Worked questions on a minibinder for an SMP-30/gluconolactonase-like domain

Target sequence (SMP-30/Gluconolactonase/LRE-like region domain-containing protein, from Hypocreomycetidae): MTIPNTPGWSPDGKTLYVTHSSAREIFAFDFDTESGEISNKRIFYTHDGSGEPDGFRVDVQGFLWQAVYGEGRVIRIDPKTAKIVGEVKVPTKNTTCVQFVGTELVITTAEDGEGEGTSREYGGHVFKVDVGIQGLRLYEFKP
Starting binder sequence, the first template: GTVTRRIRYKDGSSTKTLKFKAPAPARVTFDIDFDVDVTVSVEVYDVDGRKFMSFSLRFSKDDDSVRLNILLEPGQSFKLTLR

Structure prediction before any mutation:
Amino acid sequence: MTIPNTPGWSPDGKTLYVTHSSAREIFAFDFDTESGEISNKRIFYTHDGSGEPDGFRVDVQGFLWQAVYGEGRVIRIDPKTAKIVGEVKVPTKNTTCVQFVGTELVITTAEDGEGEGTSREYGGHVFKVDVGIQGLRLYEFKP
Amino acid sequence: GTVTRRIRYKDGSSTKTLKFKAPAPARVTFDIDFDVDVTVSVEVYDVDGRKFMSFSLRFSKDDDSVRLNILLEPGQSFKLTLR
Repeated sequence: MTIPNTPGWSPDGKTLYVTHSSAREIFAFDFDTESGEISNKRIFYTHDGSGEPDGFRVDVQGFLWQAVYGEGRVIRIDPKTAKIVGEVKVPTKNTTCVQFVGTELVITTAEDGEGEGTSREYGGHVFKVDVGIQGLRLYEFKP
Repeated sequence: GTVTRRIRYKDGSSTKTLKFKAPAPARVTFDIDFDVDVTVSVEVYDVDGRKFMSFSLRFSKDDDSVRLNILLEPGQSFKLTLR
């Protein structure tokens, strides 16, 4: 079963990112802001680990904040190098998505009923952490 | 309560570590000024000493400052590291 992909755009709207969870990849596309055409599909990021990239958001500096389902973490990925330059860890494995409220990152998780310890205890909880960086407001760039 | 601390991290600074434990619900605000690239790490611990949450973020000197609010429940503690 394919998990639905959530798209995200670079701050200038010229790069579109799409996560493909089962492939553990984030694809990037060139996006023509005048025509709406999508081209030049490429692998932007390949996740090395047991977890699956799930929901993500882009910050005002263009970095991707990617929830990694099964690893209890959100990673910050540099758009120029595709390297991980930041991380947020929570006490439950099944991190599903992130949202920004100003500089606060809101992290959603799924239940881990078959898990142990804190992962079972905190599964399904929502976590908030101030990361000091503002999220990109997508609808302000999409009429 | 709210506690505010200001930190300057500049060229030639060594690793800086700060610890805090909250007897009651607290918001600890850090205003961090820097003129070099810096990695800001925060580890939050529960009353039983288990790590509850952590983050580690690299900031460019061109960002020159960051404001962080760390929210703590009673009995939680944190360690802030700059390097």

The structures and binding outcomes here all come from calculation; none was measured, and whether any design really binds is unknown. Every mutation is in the binder. Each trial mutates the current template, and its variant becomes the new template only if its predicted binding is better.

The target offers neighboring strands, V85 to V90 and F127 to D130, with W65, V131 and I133 nearby and helix residues T118, E121 and Y122 at one edge. The site is largely hydrophobic, but E87, K89 and D130 bring charge. The binder answers with strand 5, residues 52 to 59. Its S54, S56 and R58 pair backbone to backbone with target K89, E87 and V85, while F52, M53, F55, L57 and F59 supply hydrophobic side chains. Beside it, strand 6 places V66, L68 and N69 near target G132, V131 and D130, and loop residue D63 hydrogen-bonds to target Q61.

1. Q: Trial 1 makes D63H/V66I/N69D/L71F, one mutation in a loop and three on strand 6. What happens to binding?
A: Predicted binding is reduced, so the template stays. D63 hydrogen-bonds to target Q61, but H63 only grazes it, and I66 touches G132 more lightly than V66 did. D69 keeps the backbone hydrogen bond to D130 but loses the side-chain one and sets a negative charge near another. F71 finds no lasting contact. The weaker contacts at 63 and 66 may explain the drop, though the trial cannot separate the mutations.

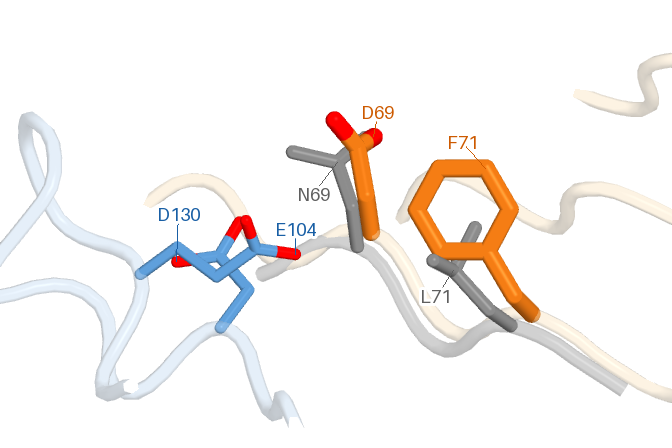
N69D and L71F near target E104 and D130, with the old side chains gray, the new ones orange and the target's residues blue. Each close-up shows one of several predicted models, with close polar atoms joined by dashes; a bond that most other predictions lack is treated as absent in the text.

2. Q: Trial 2 makes S54Y/S56K on strand 5, D63H in the loop and R67Y on strand 6. Is the variant a better binder?
A: It is less likely to bind, by the model, and the template is kept. Y54 gains a hydrogen bond to target E87 and lies against E87 and K89. The backbone pairing at 54 and 56 survives, H63 still bonds to Q61, and Y67 touches the target as lightly as R67 did. Elsewhere, F52 loses F127 and L68 loses V131. Perhaps those hydrophobic losses outweigh the gain at 54.

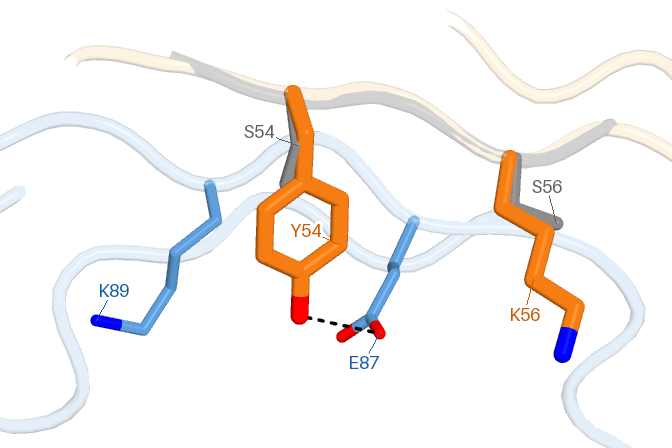
S54Y and S56K beside target E87 and K89.

3. Q: Trial 3 makes R50S/F59A/D63E/L68A, trimming side chains in strands 5 and 6 and changing two loop positions. What is the effect?
A: Predicted affinity falls sharply; the template does not change. F59 packs against target I133, but A59 reaches nothing. A68 loses V131, S50 loses the light touch on T118 and E121, and E63 merely brushes Q61. M53 and L57 also lose hydrophobic contacts, although F55 gains V131. A likely reason is that alanine offers too little hydrophobic surface at 59 and 68.

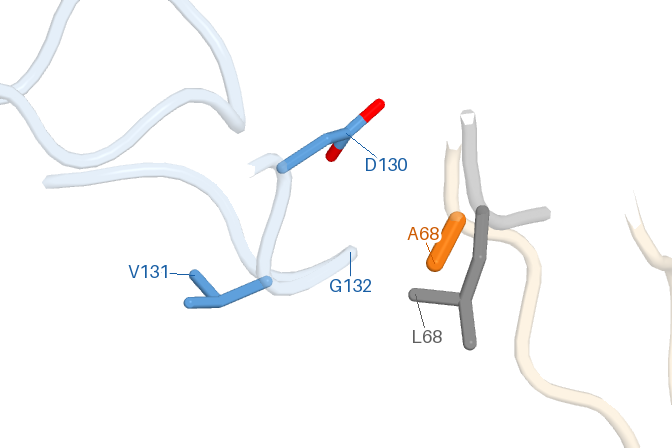
L68A near target D130, V131 and G132.

4. Q: Trial 4 makes F52A/F55E/L57I on strand 5 and L68A on strand 6. How does the variant fare?
A: Much worse: predicted binding is strongly reduced, and the template carries on. The model gives no reliable placement for this variant, so its new contacts cannot be read. In the template, F52 packs on P91, Y122 and F127, F55 on V88 and V129, L57 on W65, G86 and V131, and L68 on V131. A charged glutamate in place of F55 probably suits those valines poorly, but the mutations came together.

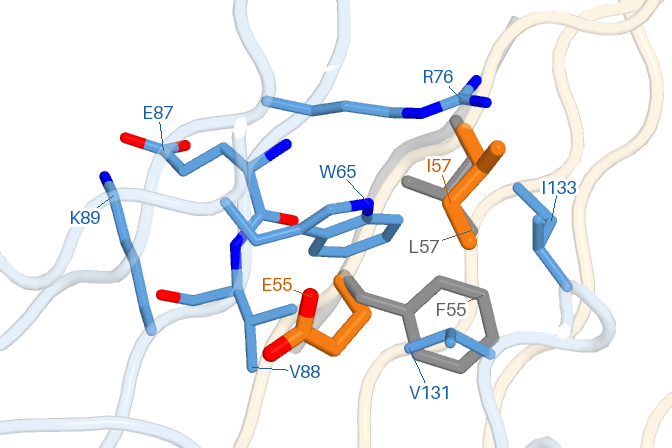
L57I and F55E laid onto the earlier design's pose, near target W65, V88 and V131.

5. Q: Trial 5 makes F52L on strand 5 and R67Q/L68I/N69I on strand 6. Does binding hold?
A: No, predicted affinity is far lower, and the template remains in place. Again the variant's pose is too uncertain to read. What is at stake is F52's packing on P91, Y122 and F127, L68's on V131, and N69's hydrogen bonds to D130. Isoleucine's side chain cannot hydrogen-bond to that aspartate, which may be part of the cost.

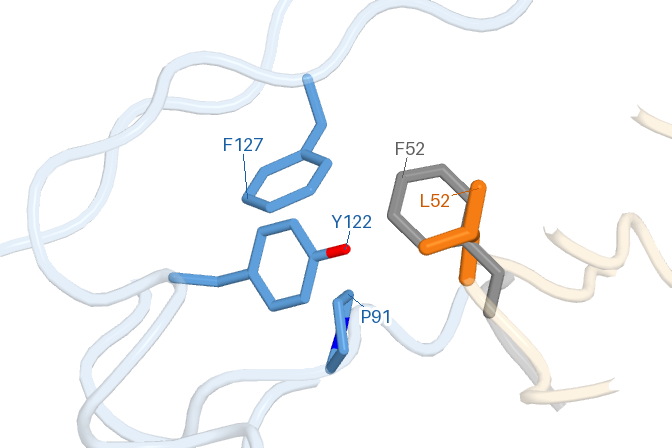
F52L near target P91, Y122 and F127.

6. Q: Trial 6 makes K19L on strand 2, S54F/L57V on strand 5 and S60T in a loop. Which way does binding move?
A: Predicted binding is essentially unchanged, so the template is not replaced. F54 now packs on target E87 and K89 while its backbone pairing with K89 persists. V57 keeps W65 and adds R76 but gives up G86 and V131. F55 exchanges V88 and V129 for V131. Positions 19 and 60 have no lasting contact before or after. The gains and losses may roughly cancel.

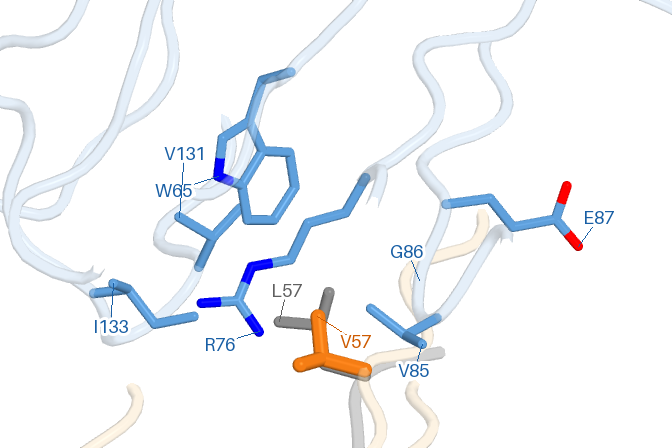
L57V near target W65, R76, G86 and V131.

7. Q: Trial 7 makes R50I in a loop and M53Q/S54T/F55Y on strand 5. What does the model say?
A: Predicted affinity decreases by a large margin, leaving the template as it was. No dependable pose is available for the variant. In the template, M53 packs on target V90, F127 and V129, and F55 on V88 and V129. Glutamine and tyrosine both bring polar groups to this hydrophobic stretch, a plausible but untested reason.

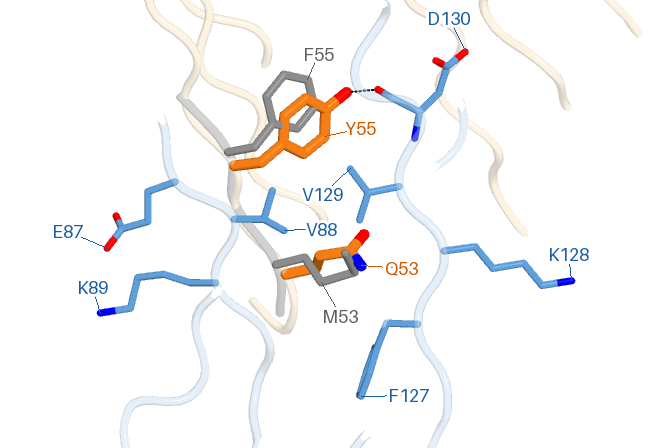
M53Q and F55Y near target V88, V90, F127 and V129.

8. Q: Trial 8 makes only R50G, in a loop, and S54Q, on strand 5. Is this a gain?
A: The variant is less likely to bind, by the model, and is not carried forward. Q54 keeps the backbone pairing with target K89 and also packs on it, and R58 gains a contact with V85. G50, however, loses R50's light touch on T118 and E121. Losing a positive charge near E121 may be the cost.

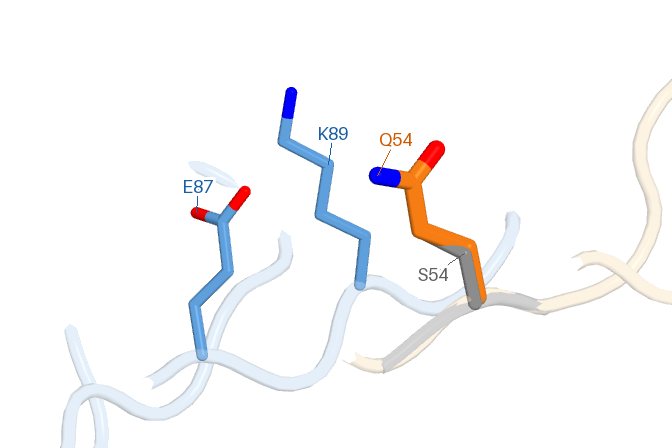
S54Q beside target E87 and K89.

9. Q: Trial 9 makes F52W/F55L/S56R on strand 5 and N69H on strand 6. What follows?
A: Predicted affinity is lower, and the template stands. W52 packs on the same target residues as F52: P91, Y122 and F127. R56 keeps the backbone pairing with E87. L55 touches its neighbors only lightly where F55 packed on V88 and V129, and H69 packs on D130 without N69's hydrogen bonds. The weaker hold at 55 and 69 is the likelier explanation.

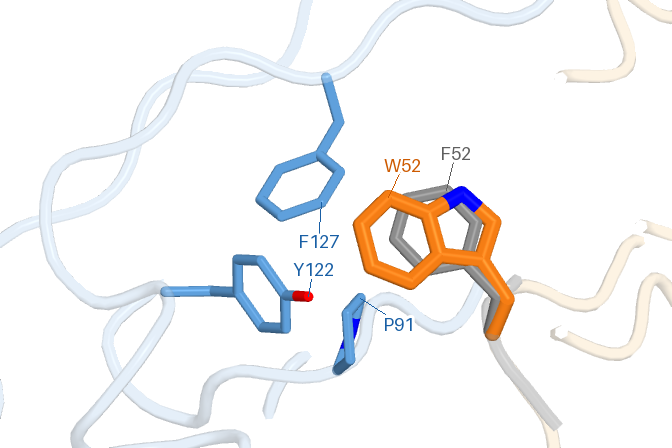
F52W near target P91, Y122 and F127.

10. Q: Trial 10 makes M53R/S56A/R58K on strand 5 and D63S in the loop. How does binding respond?
A: It suffers a large predicted reduction, so the template is retained. The variant has no trustworthy pose. In the template, M53 packs on target V90, F127 and V129, S56 and R58 pair through their backbones, and D63 hydrogen-bonds to Q61. Putting arginine's charge among hydrophobic residues at 53 is a probable problem, though not an isolated one.

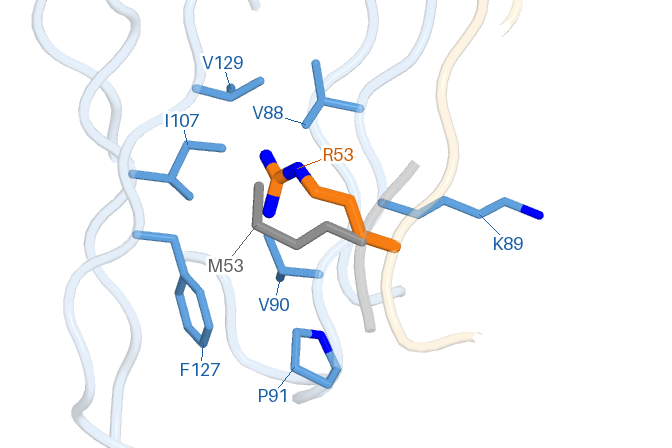
M53R laid onto the earlier design's pose, near target V90, F127 and V129.

11. Q: Trial 11 makes T15S, T29S and V36A away from the target, and F59Y on strand 5. Does anything change?
A: Predicted binding is about the same, and the template is kept. Y59 still packs on target I133, and its side chain adds a hydrogen bond to the backbone of V131. The other three positions have no lasting target contact in either version. Tyrosine seems to be tolerated here because it keeps the aromatic ring while adding a polar group.

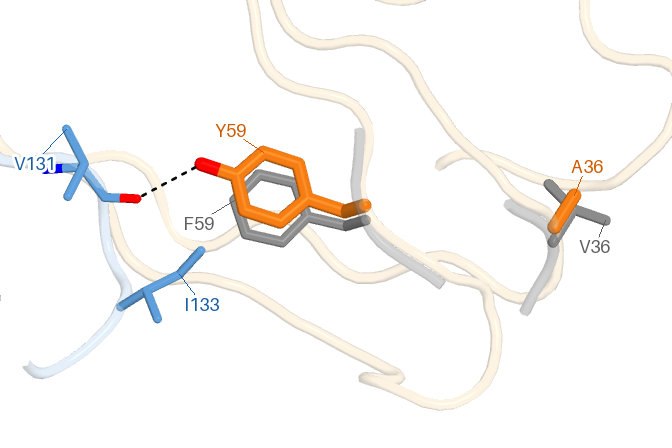
F59Y and V36A, with target V131 and I133.

12. Q: Trial 12 makes F55M on strand 5 and N69D on strand 6. What is the outcome?
A: Predicted binding is improved, and this variant becomes the new template. M55 packs on target V88 and V131, where F55 packed on V88 and V129. D69 keeps its backbone hydrogen bond to D130 and its packing there, but loses the side-chain hydrogen bond and puts like charges close together. Methionine remains hydrophobic, which suits the valines, yet these contacts do not clearly explain the gain or divide it between the two mutations.

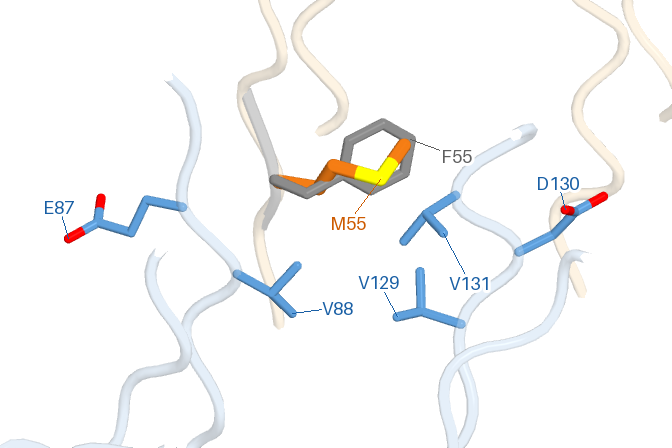
F55M near target V88, V129 and V131.

13. Q: Trial 13 makes S54W/F59S on strand 5, D63S in the loop and D69R on strand 6. Does the new template improve?
A: No, the variant is far less likely to bind, by the model, and is dropped. R69 forms a salt bridge with target D130, and W54 gains a hydrogen bond to E87. But S59 and S63 lose contact altogether, L57 comes away from G86 and V131, and V66 from G132. Small, polar serine probably cannot replace phenylalanine against I133, and the new charge pairing does not make up for the losses.

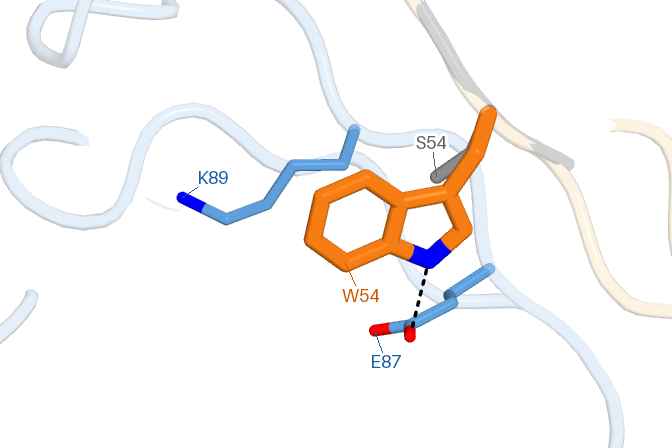
S54W beside target E87 and K89.

14. Q: Trial 14 makes S54G on strand 5 and R67W on strand 6. What is the result?
A: Predicted affinity decreases, and the template is unaltered. G54 keeps the backbone pairing with target K89, and W67 grazes D130 and G132 just as R67 did. The contacts hardly change, so they do not explain the result.

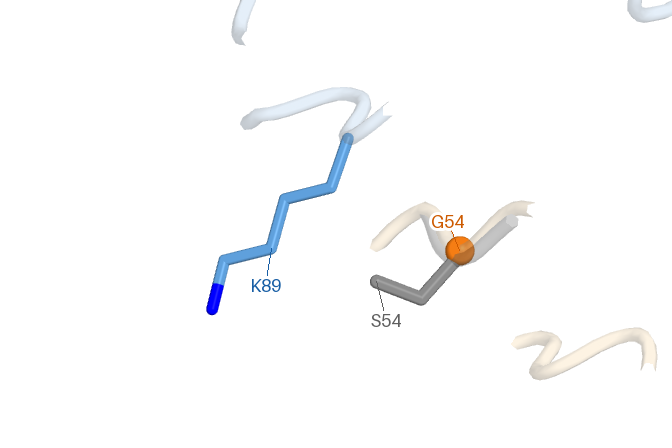
S54G beside target K89.

15. Q: Trial 15 makes F52V/S54W on strand 5 and R67D/D69H on strand 6. Is binding better or worse?
A: Worse: predicted binding is reduced, and the template holds. V52 keeps target Y122 but loses P91 and F127. W54 packs on E87 and K89, D67 makes the same light contacts as R67, and H69 keeps both its backbone hydrogen bond to D130 and its packing there. The smaller, non-aromatic valine is a reasonable suspect.

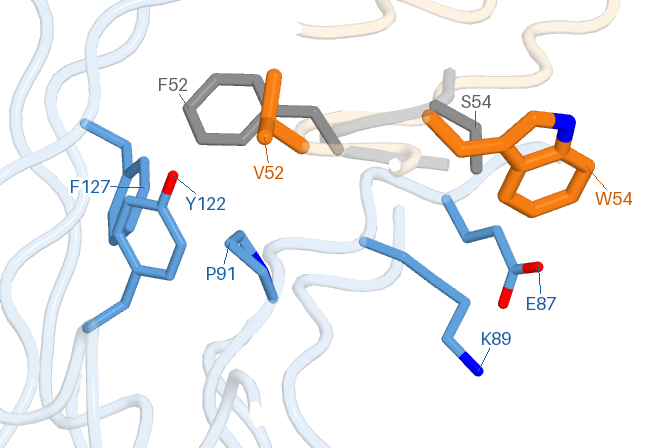
F52V and S54W near target K89, P91, Y122 and F127.

16. Q: Trial 16 makes D46N in a loop, F52Y on strand 5 and L68W/D69E on strand 6. Do these help?
A: They do not; predicted affinity is lower and the template is unchanged. N46 gains a hydrogen bond to target Y122, Y52 packs just where F52 did, and M55 adds V129. W68 leaves V131 to pack on D130 and hydrogen-bond to its backbone, while E69 loses its packing on D130. Trading a hydrophobic partner for an acidic one at 68 may be unfavorable.

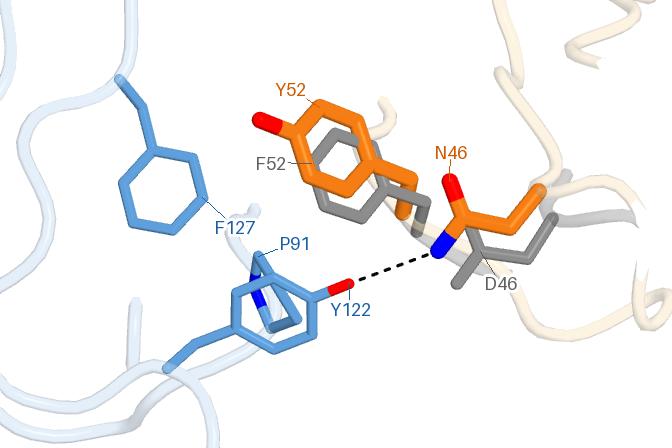
F52Y and D46N near target P91, Y122 and F127.

17. Q: Trial 17 makes D11K and D46E in loops and L57I/F59Y on strand 5. Where does this leave binding?
A: Predicted binding is improved, and the variant replaces the template. E46 hydrogen-bonds to target Y122, which D46 only grazed. I57 keeps W65 and V131 but loses G86. Y59 packs on I133 and its side chain hydrogen-bonds to the backbone of V131. K11 has no lasting contact. The added polar contacts at 46 and 59 may help, but the trial does not show which mutation matters.

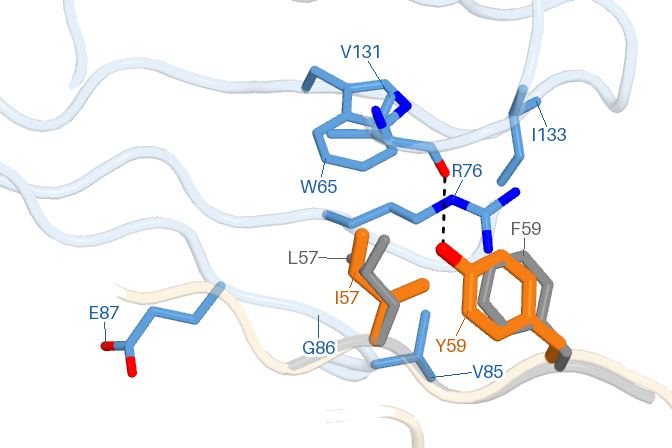
L57I and F59Y near target W65, G86, V131 and I133.

The trials end here, and the last template is the overall best by prediction. It differs from the start by D11K/D46E/F55M/L57I/F59Y/N69D.

Final binder sequence: GTVTRRIRYKKGSSTKTLKFKAPAPARVTFDIDFDVDVTVSVEVYEVDGRKFMSMSIRYSKDDDSVRLDILLEPGQSFKLTLR

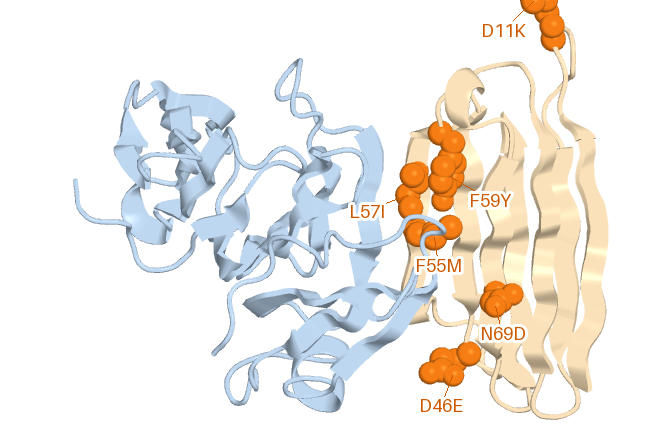
The whole final complex, with the target pale blue, the binder pale orange and the side chains that differ from the start shown as orange spheres.

What this target wants from a binder, as the predictions favor it:

Strand 5 carries the interface. Position 52 favors phenylalanine against P91, Y122 and F127; no replacement came with a gain, even when tryptophan or tyrosine kept the contacts. Position 53 favors methionine, and the polar or charged replacements came with large losses. Position 55 wants a hydrophobic side chain, with methionine in the best design. Position 57 accepts leucine, valine or isoleucine beside W65. Position 59 wants an aromatic ring on I133, and tyrosine can also bond to the backbone of V131.

Position 54 matters mainly through its backbone pairing with K89: larger side chains gain contacts there but never a better prediction. Serine at 56 and arginine at 58 are best left alone, since their replacements appear only in losing groups.

At the edges, the predictions favor arginine at 50 near E121, glutamate at 46 for Y122, aspartate at 63 for Q61 and leucine at 68 on V131. Position 69 is the puzzle: aspartate is in the best design despite sitting near D130, and arginine's salt bridge did not rescue its group.

Avoid charge among the valines, and small side chains where F52, F59 or L68 fill space. Most mutations were tried in groups, so these are leanings, not proofs.